# Design review: an antibody Fv against an HMA domain

The target is an HMA domain-containing protein from Pseudomonadota: MKFHVPDMSCGHCTAAITKEIAVLDPAAKVSTDLDARTVEVTTSQTDGAVIEAIKSAGYEAAPI

The starting Fv is: VH: QVQLVQSGAEVKKPGSSVKVSCKASGYTFTDYMYSWVRQAPGQGLEYLGIIEPDIGFTNYNEKFKGRVTITADKSTSTAYMELSSLRSEDTAVYYCARDPFTPAPRYEGFDVWGQGTMVTVSS VL: DVVMTQSPLSLPVTLGQPASISCRSSQSIVNSRGHIFLYWFQQRPGQSPRRLIYEVSNRASGVPDRFSGSGSGTDFTLKISRVEAEDVGVYYCMQDYFDPETFGQGTKLEIK

Structure prediction before any mutation:
């Protein structure tokens, strides 16, 4: 699953987002692209659960 | 009391490596991320990178990628920065600083700094 | 990299007088919600940097109210309403929006 995260602009941001997704699912694989401001997640969790994890880090996310 | 205490000064030869430690006390280590910043003598500040210590996530300034490695040991509440292939221009004071783990937009980052570690690279 | 340009680089000030330090970013550091990721740090002689201001204008805990920050777009200002002897040091702005985080060159404040 892939998300656009408009405000994910630096390593500080990606660290915070990756941590919250790891709290949701420790087995998740997370890949970030700072240029595109996208997060790709491999998980058994739902899109909605991942969006809420990213929101817990302080960032809005939209499915793509 | 909240503090970051760094390892002592180092003198290194060109081509060697240095590993600087940054020990946290007075708070829960894994509630924060840790950034590293350096300052060459008489110069300004330069960012090196960051670690989130619970999952080990790192991000490095591309200028130093391939030479810098940032790690953490949760059992000792200590962050580490290792710089390899040292050159004379790497002579600097190296600082660690903590960053909030709490959600944006209220990043009160860089709120506590270590005392600095002087690294001198000379032949 | 976002370039942070400070002026002046050297700022001699008479005790009790105001001081003003300018910082300009090479591009906007504002997120989609209008938050601006600009910091000011103070480094006294022989000491580690100390955070003064975060998000343009918010004073860090323990920072006297004679320090204030302002700005918008790409232009930012740190003001000291009345300079005291303890304010001697180098002042840095920093952006924390784009990777990598970048600092201004520093402004050395000294008493003349």

Antibody residues carry H: or L: for the heavy or light chain, and target residues have no prefix. Numbering is sequential along each chain. All structures here are models, and every effect on binding is computed rather than measured.

The site combines a helix face with neighbouring loops. The heavy chain covers the helix from Gly11 to Lys19, where H:Glu52 and H:Asp54 form salt bridges to the lysine, and its CDR-H3 reaches Ala57 and Tyr59. The light chain holds the loop containing Asp7, Ser9 and Cys10. Each mutant is built on, and compared with, the parent sequence, meaning the best design so far.

## 1. H:p.Ala104Gly

In predicted binding, the H:p.Ala104Gly mutant is essentially unchanged. The CDR-H3 alanine rests against Tyr59 and makes a backbone hydrogen bond with Ala57, whereas glycine only grazes Ser56 through Gly58. Those alanine contacts seem dispensable here, though a new backbone bond from H:Thr30 to Lys19 may compensate. Alanine stays.

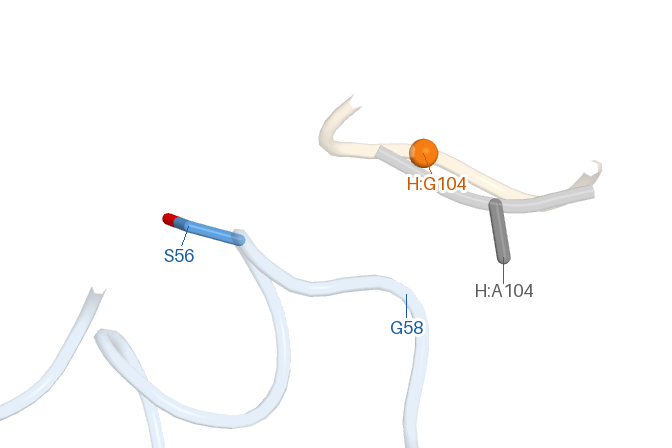
H:p.Ala104Gly near Ser56 and Gly58, with the old binder overlaid on the new pose, the old side chain gray, the new residue orange and target residues blue. The close-ups each come from a single predicted structure, whose polar contacts are dashed; a bond that most other predictions lack is treated as absent in the text.

## 2. L:p.Phe98Pro

With L:p.Phe98Pro, binding is expected to stay about the same. This CDR-L3 phenylalanine only brushes Ser9, Cys10 and Arg37, and proline remains similarly marginal beside Ser9 and Arg37. The aromatic ring appears to contribute little. The change is not kept.

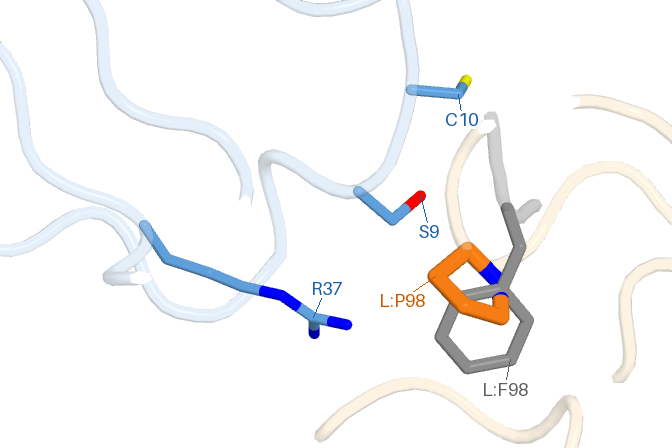
L:p.Phe98Pro beside Ser9, Cys10 and Arg37.

## 3. L:p.Tyr97Leu

For L:p.Tyr97Leu, the predicted shift in binding is negligible. Leucine gives up the CDR-L3 tyrosine's packing against Ser9 and hydrogen bond to Arg37, but retains the backbone bond to Ser9. Neighbouring L:Phe98 now leans on Ser9, perhaps making up the difference. Tyrosine stays.

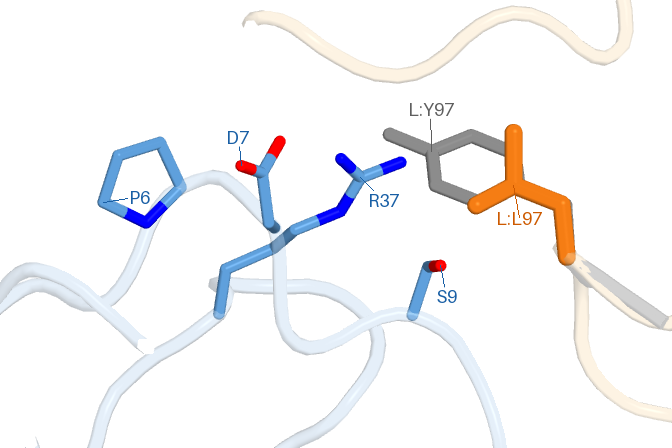
L:p.Tyr97Leu with Pro6, Asp7, Ser9 and Arg37.

## 4. H:p.Phe101Trp and H:p.Tyr107Gln

Computed against the parent sequence, H:p.Phe101Trp with H:p.Tyr107Gln is roughly flat for binding. In CDR-H3, the larger tryptophan keeps the Lys19 contact and also reaches Ala16. Neither tyrosine nor glutamine at H:107 engages the target consistently. The wider helix coverage brings no evident benefit in this pairing, and both changes are dropped.

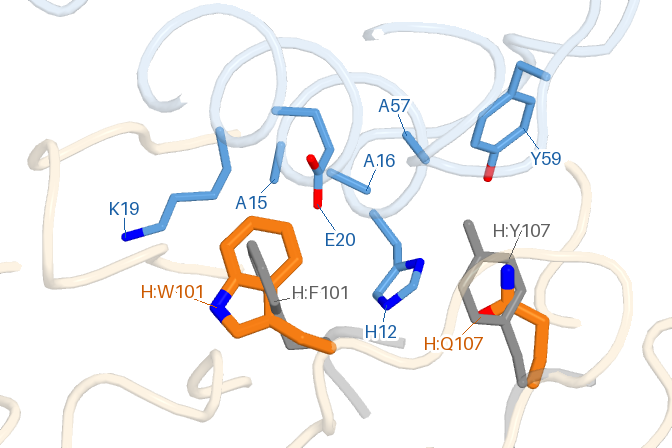
H:p.Phe101Trp and H:p.Tyr107Gln near His12, Ala16, Lys19 and Tyr59.

## 5. H:p.Tyr107Trp

Modelled binding by the H:p.Tyr107Trp mutant resembles that of the parent sequence. Tryptophan reaches His12, where tyrosine has no stable contact. Meanwhile, Lys19 loses its packing and salt bridge with H:Asp54 and gains a bond to the H:Thr30 backbone. These effects may cancel, and tyrosine stays.

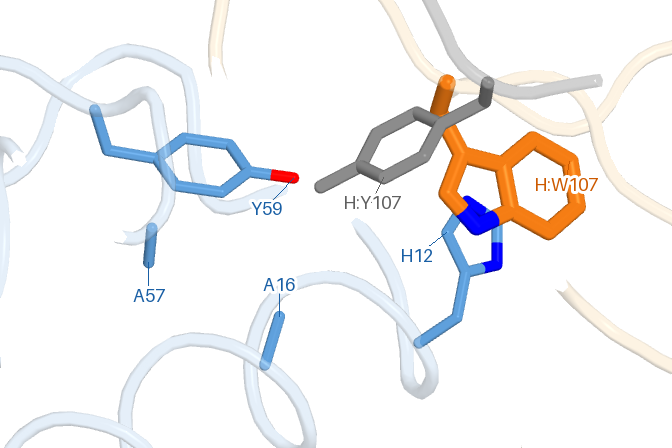
H:p.Tyr107Trp among His12, Ala16, Ala57 and Tyr59.

## 6. H:p.Asp99Ser

The H:p.Asp99Ser mutant is predicted to bind much like the parent sequence. The CDR-H3 aspartate lies against His12, while the shorter serine makes no lasting target contact. This suggests that neither the charge nor the contact is essential. The change is not kept.

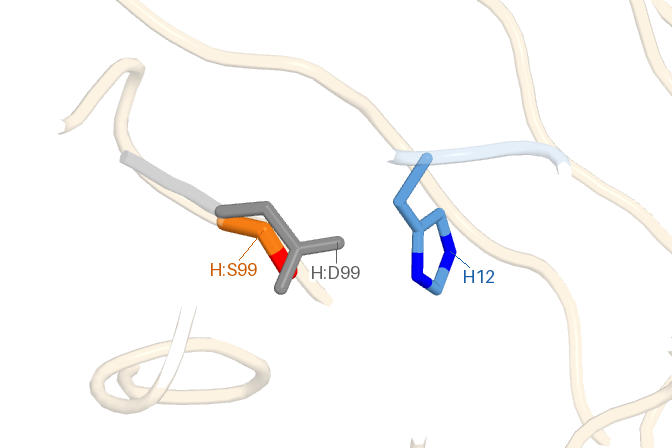
H:p.Asp99Ser beside His12.

## 7. H:p.Phe57Tyr, H:p.Asn59Arg, L:p.Phe98Leu and L:p.Asp99Leu

In predicted binding, the mutant combining H:p.Phe57Tyr, H:p.Asn59Arg, L:p.Phe98Leu and L:p.Asp99Leu is severely impaired. In the parent sequence, H:Phe57 covers Thr14, Ala15 and Thr18, and H:Asn59 sits against Gly11. L:Phe98 is peripheral, while L:Asp99 pairs backbones with Ser9 and contacts Cys10 and Leu34.

The mutant cannot be placed reliably on the target, so its contacts are unknown. A long arginine might crowd Gly11, or leucine at L:99 might disturb the loop pairing, but no single change can be blamed. The set is dropped.

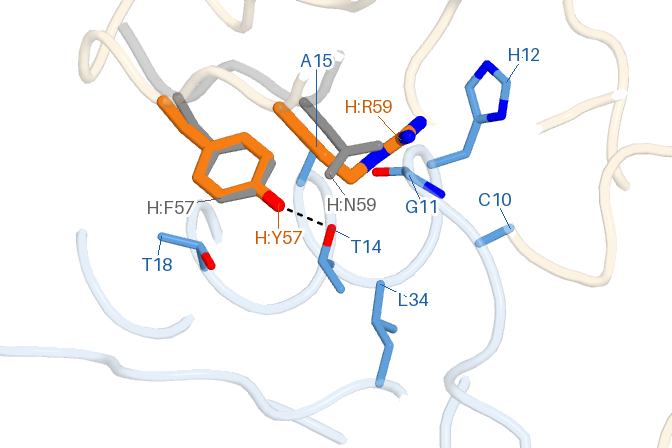
H:p.Phe57Tyr and H:p.Asn59Arg with Gly11, Thr14, Ala15 and Thr18.

## 8. H:p.Phe57His

With H:p.Phe57His, binding is expected to hold about level. Histidine preserves this CDR-H2 position's packing across Thr14, Ala15 and Thr18 and adds a hydrogen bond to Thr14. A smaller, polar ring therefore seems tolerated, although the new bond yields no clear advantage. The parent sequence stands.

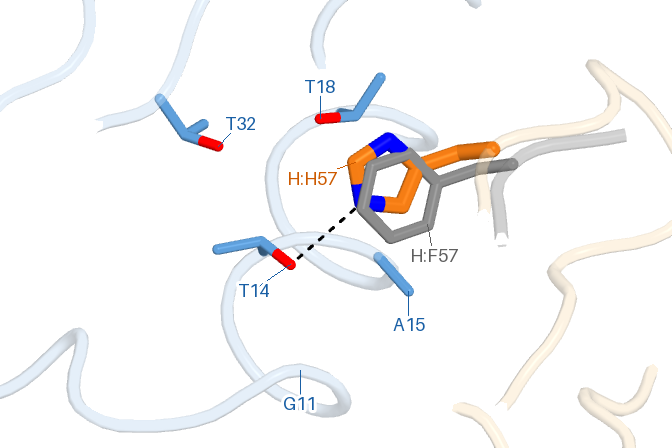
H:p.Phe57His facing Thr14, Ala15 and Thr18.

## 9. H:p.Phe57Tyr and L:p.Ser32Thr

For H:p.Phe57Tyr with L:p.Ser32Thr, the predicted shift in binding is a large increase. Tyrosine retains phenylalanine's helix packing and hydrogen-bonds to Thr14. In CDR-L1, threonine keeps serine's bonds to Asp7 and, with its extra methyl group, also packs against that residue. Lys19 trades its H:Asp54 salt bridge for a bond to the H:Thr30 backbone.

Both changes add to existing contacts, which may explain the gain, but their shares cannot be separated. Histidine also bonds to Thr14, so that bond alone is an unlikely cause. Both changes enter the parent sequence.

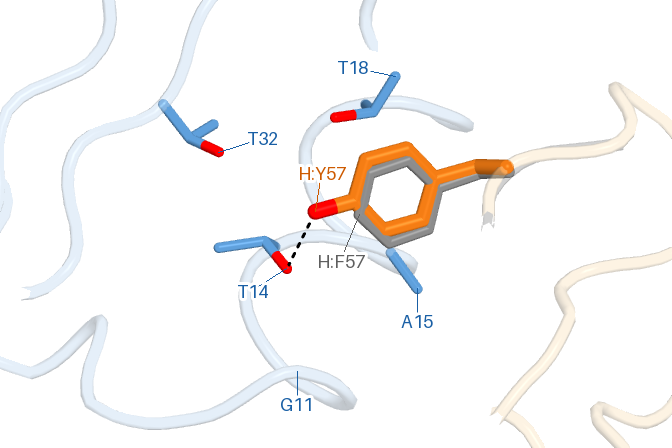
H:p.Phe57Tyr facing Thr14, Ala15 and Thr18.

## 10. H:p.Ala104Gly

Computed against the updated parent sequence, H:p.Ala104Gly is negative for binding. Alanine now rests on Gly58, and glycine replaces that contact with backbone bonds to Ala57 and Tyr59. Elsewhere, H:Tyr107 loses its bond to Tyr59, and L:Asp99 its packing against Cys10. These mixed contacts do not clearly explain why a change that is neutral in mutant 1 is costly here. It is dropped.

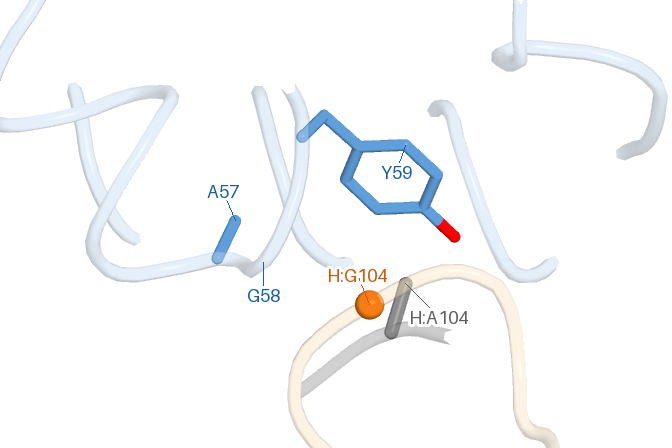
H:p.Ala104Gly beside Ala57, Gly58 and Tyr59.

## 11. H:p.Ile50Thr and H:p.Asp54Gly

Modelled binding with H:p.Ile50Thr and H:p.Asp54Gly trails far behind that of the parent sequence. Both shrink CDR-H2 side chains. Isoleucine fits against Gly11 and His12, but threonine hardly reaches His12, and glycine gives up aspartate's contact with Lys19. CDR-H3 also loses contacts with His12, Glu20 and Tyr59, suggesting a wider loosening. Either change could be responsible, and neither is kept.

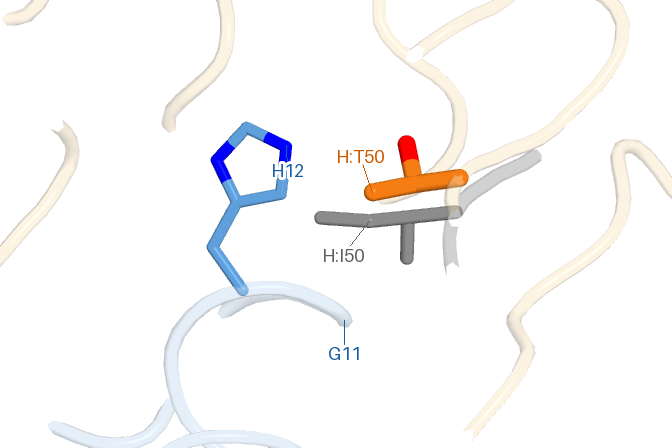
H:p.Ile50Thr next to Gly11 and His12.

## 12. H:p.Asp99Ile

The H:p.Asp99Ile mutant is predicted to differ little from the parent sequence in binding. Aspartate here hydrogen-bonds to His12, which isoleucine merely skims. The H:Asp54 salt bridge to Lys19 returns, while the H:Tyr107 bond to Tyr59 goes. As with serine, the position appears permissive. The parent sequence stands.

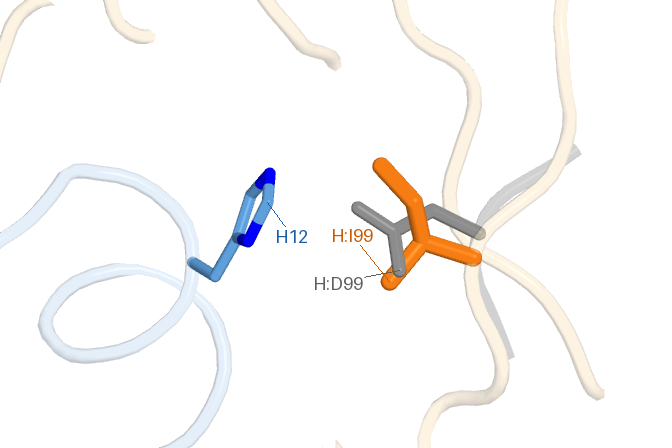
H:p.Asp99Ile beside His12.

## 13. H:p.Ala104Tyr

In predicted binding, the H:p.Ala104Tyr mutant is improved. Where alanine contacts only Gly58, tyrosine spans Asp7, Gly58 and Tyr59 and pairs its backbone with Ala57. L:Arg33 gains a salt bridge to Asp7, though H:Tyr107 loses its bond to Tyr59. The large ring plausibly helps by bridging two target loops. The change is carried forward.

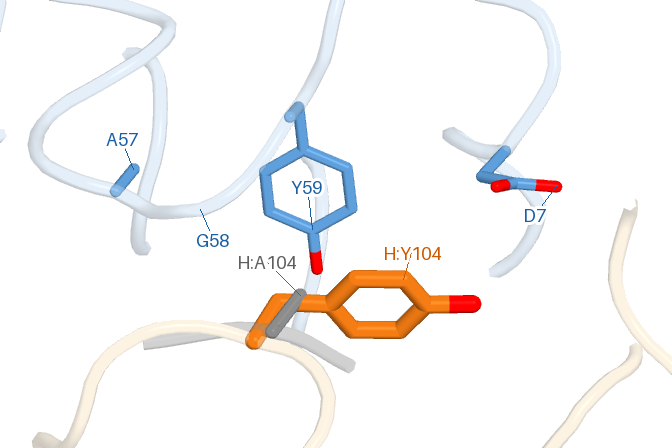
H:p.Ala104Tyr with Asp7, Ala57, Gly58 and Tyr59.

## 14. H:p.Asp99Ile, H:p.Phe101Tyr, L:p.Thr32Arg and L:p.Asp96Gly

With H:p.Asp99Ile, H:p.Phe101Tyr, L:p.Thr32Arg and L:p.Asp96Gly together, binding is expected to improve. H:Phe101 lies against Ala16 and Glu20, whereas tyrosine covers Ala16 and Lys19 and hydrogen-bonds to Glu20. L:Arg32 exchanges threonine's Asp7 contacts for a salt bridge and reaches Pro6. H:99 and L:96 have little target contact before or after.

Removing two acids and adding an arginine may suit a site containing Asp7 and Glu20, outweighing losses such as the L:Tyr97 bond to Arg37. No change can take sole credit, and all four are kept.

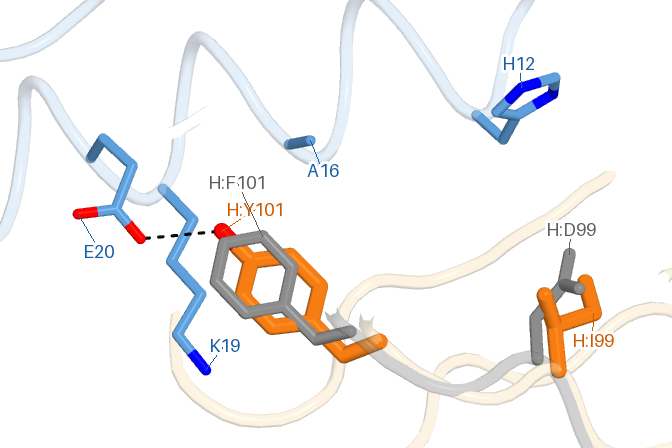
H:p.Phe101Tyr and H:p.Asp99Ile with His12, Ala16, Lys19 and Glu20.

## 15. L:p.Phe98Leu

For L:p.Phe98Leu, the predicted shift in binding is an increase. Leucine, like phenylalanine, only grazes Ser9, Cys10 and Arg37, so local contacts do not explain the result. H:Tyr57 gains a hydrogen bond to the target's Thr32, possibly through a small adjustment in docking. Leucine joins the parent sequence.

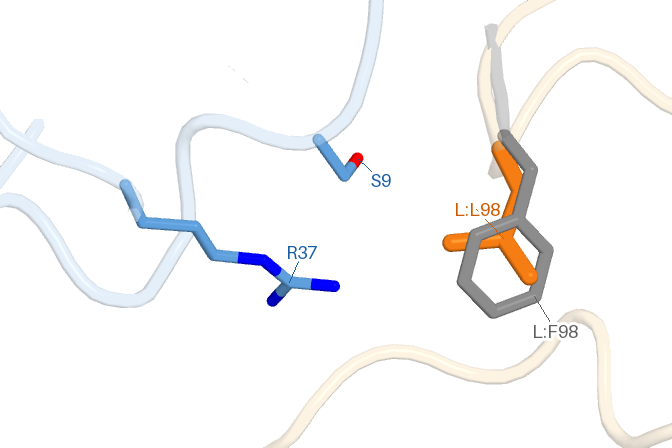
L:p.Phe98Leu near Ser9 and Arg37.

## 16. L:p.Arg32Thr

Computed against the parent sequence, L:p.Arg32Thr is about flat for binding. Arginine's Asp7 salt bridge and Pro6 contact give way to threonine's hydrogen bonds and packing with Asp7. The two arrangements seem interchangeable, which suggests that arginine is not the main source of the gain in mutant 14. Arginine stays.

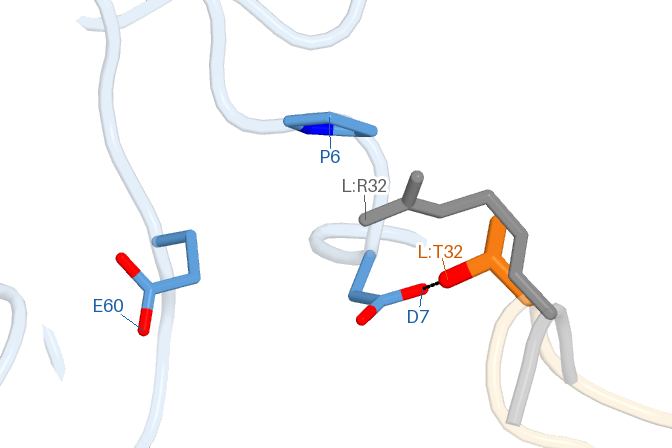
L:p.Arg32Thr with Pro6, Asp7 and Glu60.

## 17. H:p.Tyr101Trp, H:p.Tyr107Leu, L:p.Gly96Lys and L:p.Leu98Ile

Modelled binding with H:p.Tyr101Trp, H:p.Tyr107Leu, L:p.Gly96Lys and L:p.Leu98Ile trails that of the parent sequence. Tryptophan contacts Ala16, Glu20 and Ala57 but lacks tyrosine's hydrogen bonds to Glu20 and the Ala16 backbone. H:Leu107 preserves the His12 contact, and L:Ile98 remains peripheral. Unlike glycine, L:Lys96 presses against His12 and bonds to it.

The lost hydroxyl or a charge confined beside His12 could account for the decline, but neither is isolated. The set is dropped.

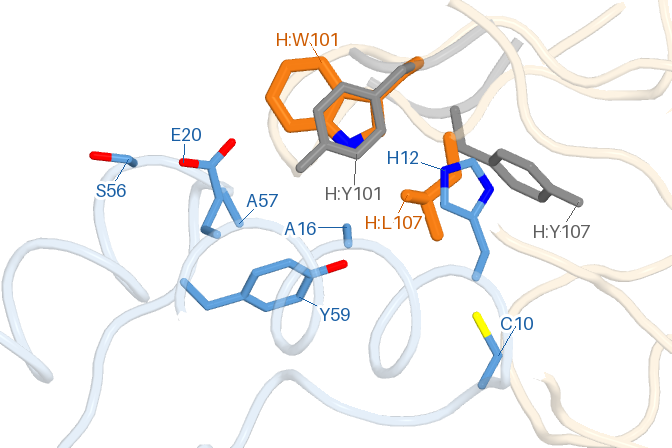
H:p.Tyr101Trp and H:p.Tyr107Leu near His12, Ala16, Glu20 and Ala57.

## The resulting design

Mutant 15 is the best overall, with a confidently modelled interface and far better predicted binding than the start.

Its sequence is: VH: QVQLVQSGAEVKKPGSSVKVSCKASGYTFTDYMYSWVRQAPGQGLEYLGIIEPDIGYTNYNEKFKGRVTITADKSTSTAYMELSSLRSEDTAVYYCARIPYTPYPRYEGFDVWGQGTMVTVSS VL: DVVMTQSPLSLPVTLGQPASISCRSSQSIVNRRGHIFLYWFQQRPGQSPRRLIYEVSNRASGVPDRFSGSGSGTDFTLKISRVEAEDVGVYYCMQGYLDPETFGQGTKLEIK

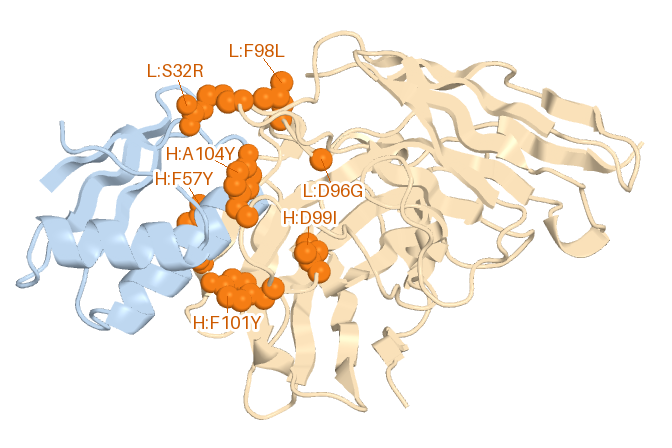
The final complex, with the target pale blue, the binder pale orange and side chains that differ from the start as orange spheres.

## What this target wants

Along the helix, the predictions favor rings that both pack and hydrogen-bond: H:Tyr57 over Thr14, Ala15 and Thr18, and H:Tyr101 beside Ala16, Lys19 and Glu20. The evidence for each comes from combined changes. They also favor keeping hydrophobic H:Ile50 against Gly11 and His12, with the acids H:Glu52 and H:Asp54 at Lys19.

At the loops, the clearest individual preferences are H:Tyr104, spanning Asp7 and Tyr59, and L:Leu98, whose benefit seems indirect. Either threonine or arginine at L:32 can engage Asp7, while L:Tyr97 and L:Asp99 hold Ser9 through their backbones. H:99 tolerates varied side chains.

The predictions argue against glycine at H:104 and against shrinking H:Ile50 and H:Asp54 together. They also disfavor the combinations that put long cationic side chains at H:59 or L:96, near Gly11 and His12, although those residues remain untested alone.